# A minibinder at the sheet edge of a bacterial DUF2147 protein

The surface this binder covers is a set of β-strands and an adjoining loop on a bacterial DUF2147 domain-containing protein. Lysines, an arginine and tyrosines line the strands, while the loop and the strand leaving it present hydrophobic side chains. All structures here are computed, and every effect on binding comes from calculation rather than experiment.

Target sequence: MRKLLTVATLLFAFTINAQTIFGKWNSTNEETGEVDSVIEIYKKDNKAYAKVVKIMDPARQNSVCTACEGENKNKKILGLDILTGLEKDEDEWSGGEILDPRNGKVYKCYIKLVKDNKLKIRGFIGVSLFGKTKYWERAE

Starting binder: GEDEEEEADFENEDDIDLLFRIIKEQNPGLSDAEARAVMNGGNAEIMTAGVRRFARIKRARRAAQ

The 65-residue binder lays a short strand against the target's Leu129 and Gly131, brings helices 1 and 3 up to the target's Phe130, and runs an acidic N-terminal tail past the basic residues. Below, positions up to 65 are the binder's and higher ones are the target's. Each variant is built on and compared with the baseline, the best design so far.

## The binder's strand and flanking helices

The first variant is F10Y/E11K/F54N. Phe10 sits in the binder's strand, packing on the target's Tyr107, Ile125, Phe130 and Gly131 and pairing with the Gly131 backbone. Glu11 grazes Lys132, and Phe54 in helix 3 rests on Phe130. Predicted affinity falls sharply, and the model cannot place the binder with confidence. Making hydrophobic contact residues more polar is a plausible cause, though the substitutions cannot be separated.

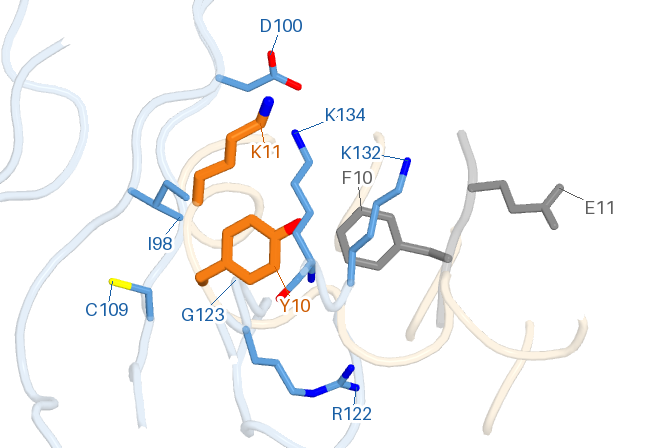
F10Y/E11K overlaid on the earlier pose near Arg122, Lys132 and Lys134, with old side chains gray, new ones orange and target residues blue. Only one of the repeated predictions is pictured each time, with dashes for its possible hydrogen bonds; a bond that most other predictions lack is treated as absent in the text.

A8S/F10H/G41F also changes Phe10, along with Ala8, whose backbone hydrogen-bonds to Arg122, Leu129 and Gly131, and Gly41, a loop residue just brushing Gly126. The combination is predicted to be very harmful, and no reliable pose emerges. Histidine may be too polar for the Phe10 site, or the loop may need its flexible glycine.

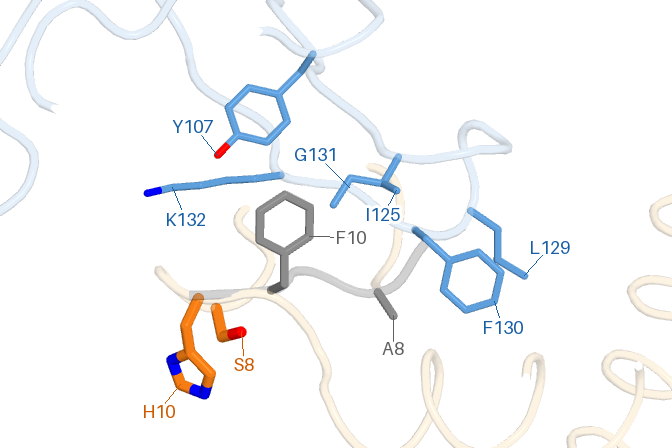
F10H and A8S beside the target's Tyr107, Ile125, Leu129 and Phe130.

I16F/M47F enlarges Ile16 of helix 1, which lies against Ile125 and Phe130, and Met47 of helix 3, which lies against Val127 and Phe130. Predicted binding is greatly reduced, with no dependable placement. Added rings converging on Phe130 probably overcrowd it.

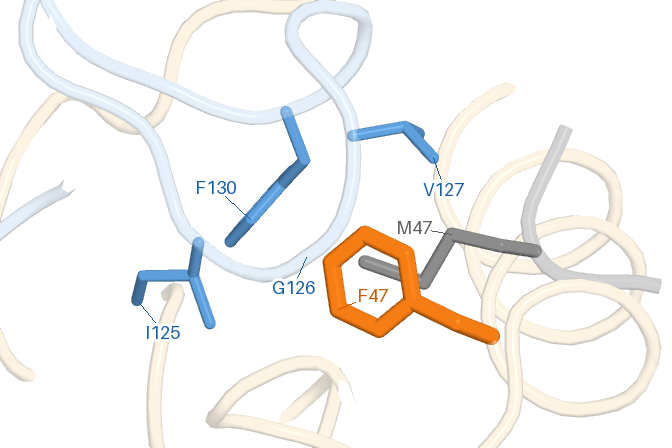
M47F with the target's Ile125, Gly126, Val127 and Phe130.

## The tail and the start of helix 3

E4F replaces a tail glutamate that has no steady contact with the target in this baseline. The substitution is predicted to be harmless, but brings no real gain and is not kept. The new ring only skims Leu129, apparently burying too little surface to matter.

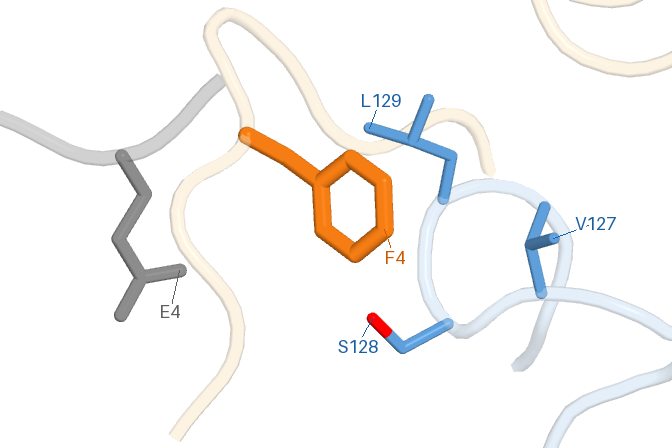
E4F near Val127, Ser128 and Leu129, with the old binder overlaid on the new pose.

A44P alters an alanine at the start of helix 3 that lightly touches Val127. Predicted affinity rises, and this variant becomes the baseline. Proline touches Val127 just as lightly, and Glu7 actually loses its hydrogen bond to Tyr110 and salt bridge to Lys120, so the contacts do not explain the gain. Proline suits the first turn of a helix and may steady the binder's own fold.

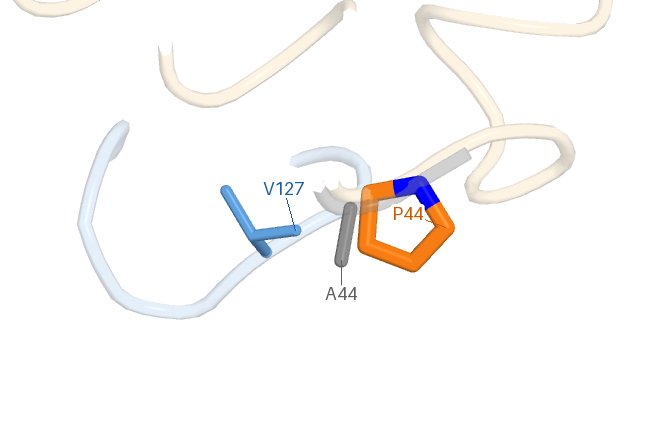
A44P beside the target's Val127.

## Around the target's Phe130 and Gly131

D9Q/F10M/F54T removes the charge with which Asp9 pairs with Arg122, the Phe10 ring beside Ile125 and Phe130, and the Phe54 ring on Phe130. Together they are predicted to weaken binding severely. The binder's position becomes uncertain, and any of these losses could be responsible.

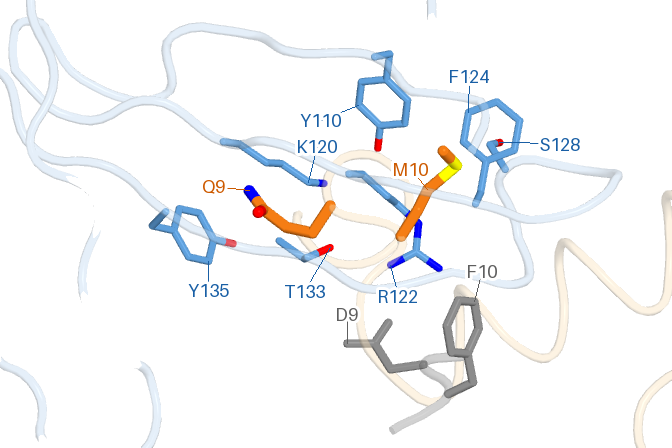
F10M and D9Q overlaid on the earlier pose, with Tyr110, Arg122, Phe124 and Thr133.

F54M changes only the ring that helix 3 sets against Phe130. It is expected to reduce affinity greatly, and leaves no trustworthy pose. Methionine is hydrophobic too, so the position seems to need something more specific, probably a broad, rigid aromatic face.

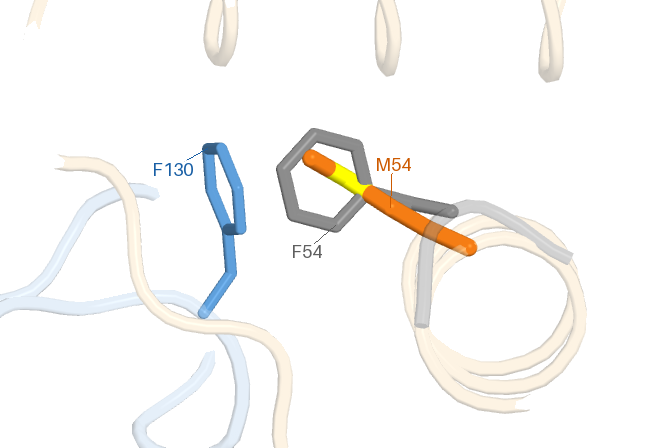
F54M next to the target's Phe130.

A8W/D15K puts a large ring at Ala8, whose backbone helps join the binder's strand to the target, and reverses the charge of Asp15, a helix 1 residue at the fringe of Phe130. Predicted binding is reduced. The binder shifts: Trp8 packs on Phe130 and Gly131 and bonds to the Gly131 backbone, while Lys15 makes no lasting contact. Position 8 loses its bonds to Arg122 and Leu129, Phe10 its backbone pairing, and Asp9 its salt bridge. New tail contacts, Glu2 with Lys112 and Lys120 and Glu5 with Tyr110, do not compensate. Tryptophan's bulk may push the strand out of register.

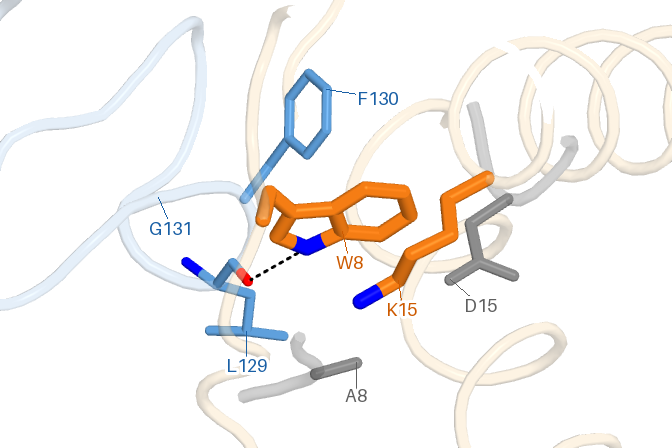
A8W/D15K near Leu129, Phe130 and Gly131, with the old binder overlaid on the new pose.

F10N/I16L changes the strand's phenylalanine and the helix 1 isoleucine, which both cover Ile125 and Phe130. Predicted affinity drops steeply, and the model finds no convincing arrangement. Small, polar asparagine is the likelier culprit on such a hydrophobic patch, though leucine's different branching may contribute.

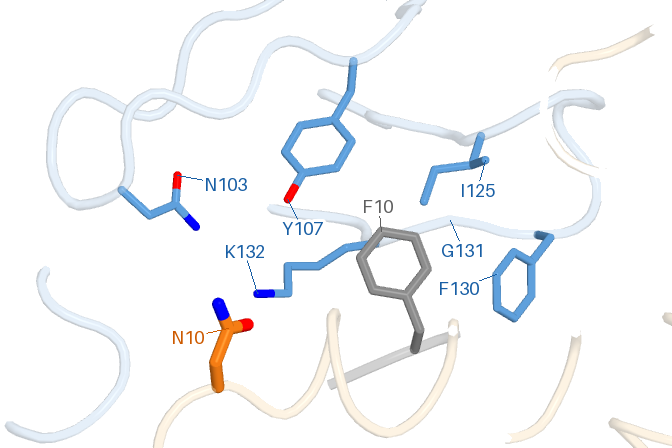
F10N overlaid on the earlier pose, among Tyr107, Ile125, Phe130 and Lys132.

## The binder's periphery

E2L/K58M swaps charged residues for hydrophobic ones in the tail and late in helix 3, where neither Glu2 nor Lys58 steadily touches the target. The pair is expected to enhance affinity greatly and is carried forward. Leu2 and Met58 also stay clear of the target, but Glu4 now forms salt bridges with Lys112 and Lys120, at the price of approaching the like-charged Glu92. The effect looks indirect, perhaps a repositioning of the tail, and neither substitution can take sole credit.

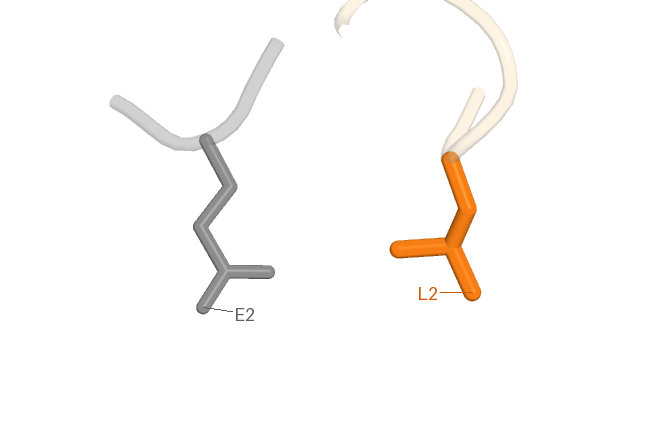
E2L with the old binder overlaid on the new pose and no target residue near enough to draw.

## The hydrophobic patch and strand pairing

F54L puts a branched aliphatic side chain in place of the ring on Phe130. This is predicted to weaken binding markedly. Leucine still packs on Phe130, while Glu4 moves away from Lys112 and Glu92. As with methionine, hydrophobicity alone seems a poor substitute for ring-to-ring packing.

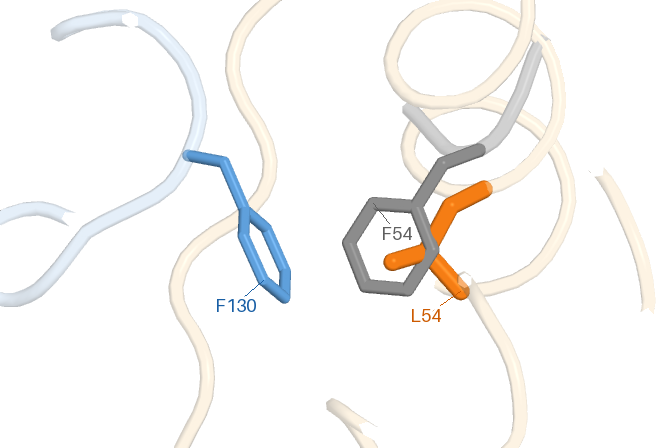
F54L against the target's Phe130.

F10Y, now on its own, adds a hydroxyl to a ring that in this baseline packs on Ile125, Phe130, Gly131 and Lys132. Predicted affinity falls a long way. Tyr10 keeps the backbone pairing but loses Ile125; in the tail, Glu4 leaves Lys112 and Glu7 leaves Leu129. The site may lack room or a hydrogen-bond partner for the hydroxyl, forcing the ring to move.

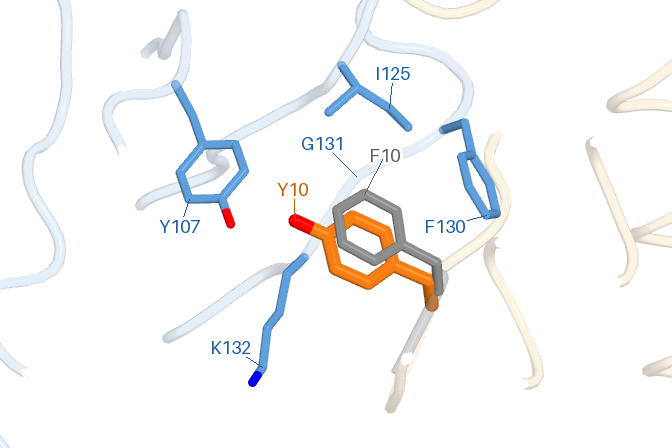
F10Y among the target's Tyr107, Ile125, Phe130, Gly131 and Lys132.

E7Q/F10W enlarges that same ring and neutralizes Glu7, which in this baseline forms salt bridges with Lys120 and Arg122, hydrogen-bonds to Tyr110 and packs on Arg122 and Leu129. Predicted binding is much reduced. Trp10 extends its reach to Tyr107 and Phe124, and Asp9 gains contacts with Gly131 and Thr133. Gln7 keeps the hydrogen bond and packing but not the salt bridges, and Glu4 again loses Lys112. Lost charge pairing, an oversized ring or both could outweigh the broader contact.

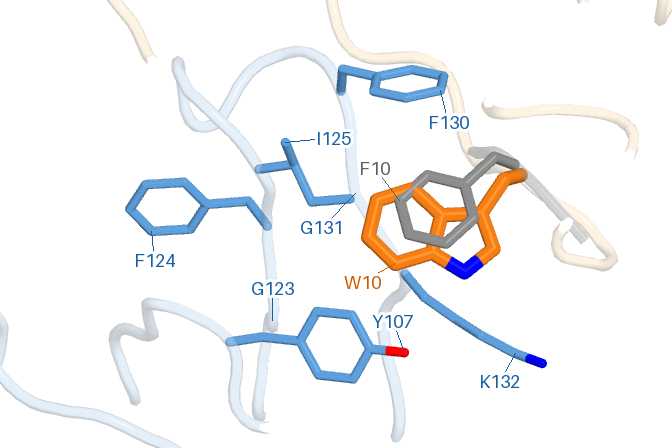
F10W with the target's Tyr107, Phe124, Ile125, Phe130 and Lys132.

G41H/M47L changes the glycine at the margin of Gly126 and the methionine that now spans Gly126, Val127 and Phe130. The variant is predicted to be strongly harmful. His41 finds no steady partner and Leu47 reaches only Val127; Leu2 also settles on Val127, while Glu7 slips off Leu129. Leucine may be too short to follow the loop as methionine does, though losing the glycine could also matter.

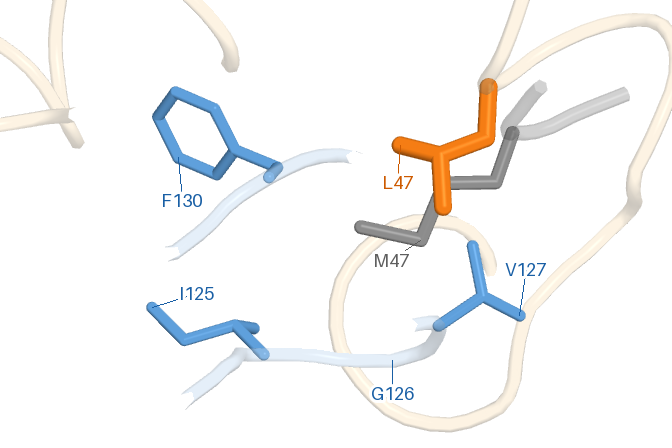
M47L beside the target's Ile125, Gly126, Val127 and Phe130.

A8V/N12S/E45A combines a change at the backbone-bonded Ala8 with changes at Asn12, in a loop, and Glu45, in helix 3, neither of which has a stable target contact. Predicted binding is improved, making this the new baseline. Val8 preserves the bonds to Arg122, Leu129 and Gly131, Asp9 now packs on Lys132, and Ser12 and Ala45 remain off the interface. Valine favors strand conformations and is far smaller than tryptophan, so it may firm up the pairing, but its contribution is not isolated.

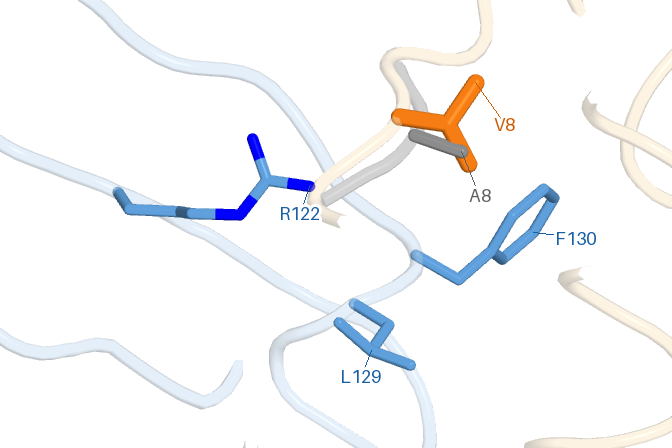
A8V near the target's Arg122, Leu129 and Phe130.

## Helix 3 and the acidic tail

V51F enlarges a helix 3 valine that nestles against Leu129 and Phe130. Predicted affinity falls substantially. Phe51 touches the same residues, so the contacts offer no clear explanation; the ring may simply be too big for a space that valine already fills.

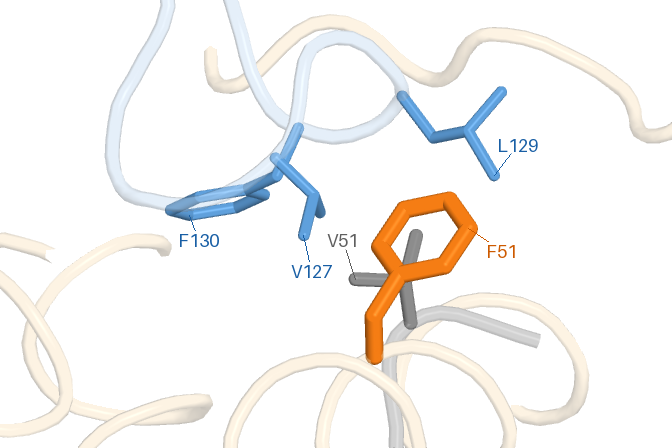
V51F against the target's Val127, Leu129 and Phe130.

E6D/M47D/F54L shortens Glu6, which lies on Leu129, puts a charge at Met47, now covering Ile125, Gly126, Val127 and Phe130, and again replaces the Phe54 ring on Phe130. A large reduction in affinity is expected. Asp6 stays on Leu129, but Asp47 loses steady contact and Leu54 hardly reaches Phe130. Ile16 comes off Ile125 and Phe130, and Phe10 off Lys132, as Val8 and Ala55 move onto Phe130. F54L was already unfavorable alone, and a carboxylate facing the hydrophobic loop probably adds to the disruption.

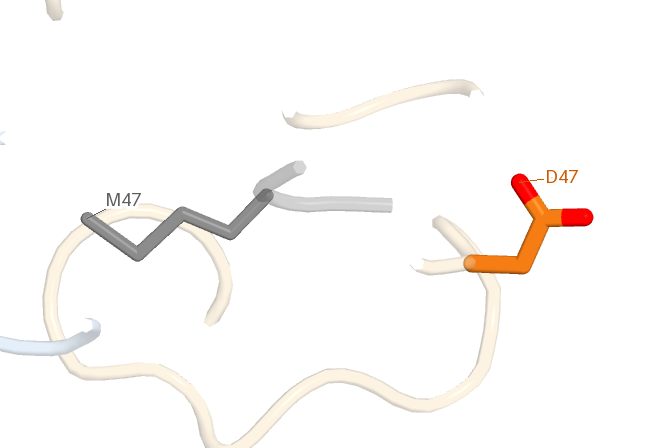
M47D with the old binder overlaid on the new pose and no target residue within drawing range.

E4L removes the glutamate now paired with Lys112 and Lys120. It is predicted to weaken binding, and Leu4 makes no consistent contact. Replacing this glutamate with phenylalanine made little difference when it had no partner, which suggests that its charge matters only once the tail brings it to the lysines.

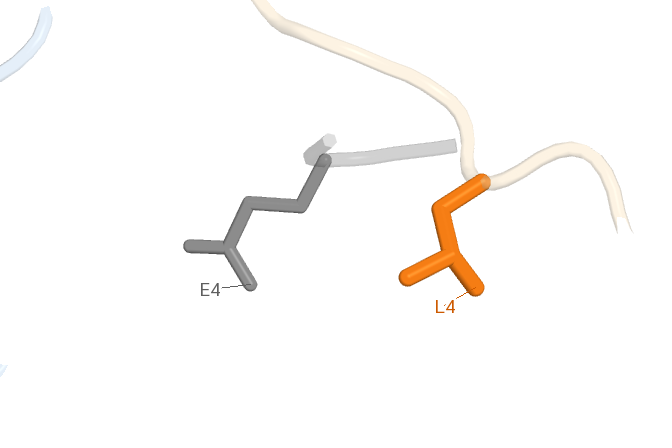
E4L with the old binder overlaid on the new pose and no target residue close enough to show.

## What the target wants

The best design carries E2L/A8V/N12S/A44P/E45A/K58M. It has a confidently modelled interface and is predicted to bind far more strongly than the starting binder.

Final binder: GLDEEEEVDFESEDDIDLLFRIIKEQNPGLSDAEARAVMNGGNPAIMTAGVRRFARIMRARRAAQ

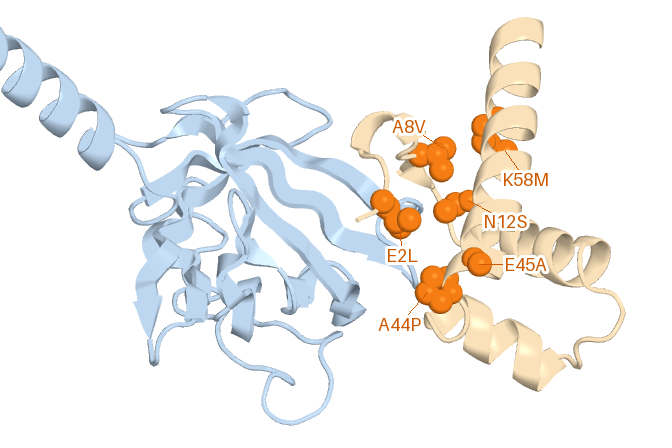
The final complex, with the target pale blue, the binder pale orange and side chains that differ from the start as orange spheres.

The predictions favor a closely fitted hydrophobic cradle around the target's Ile125, Val127, Leu129 and Phe130. They favor phenylalanine at binder positions 10 and 54 and a compact valine at 51, where single substitutions are very costly. Ile16 and the long, flexible Met47 also look worth keeping, as does Gly41, though each is changed only alongside other residues. Leu19 and Thr48 complete the cradle but are untested.

Beside it, the models favor a short strand paired with the backbone of Leu129 and Gly131, with alanine or valine at position 8. Acidic side chains at 4, 7, 9 and 13 meet the target's Lys112, Lys120, Arg122 and Lys105, although only Glu4 is tested alone.

The predictions argue against extra bulk in the cradle or strand, polar or charged groups on the hydrophobic patch, aliphatic stand-ins for the phenylalanines, and removing charges that have partners. The predicted gains come from variants that leave the cradle's side chains intact and alter its surroundings, such as the proline at the start of helix 3.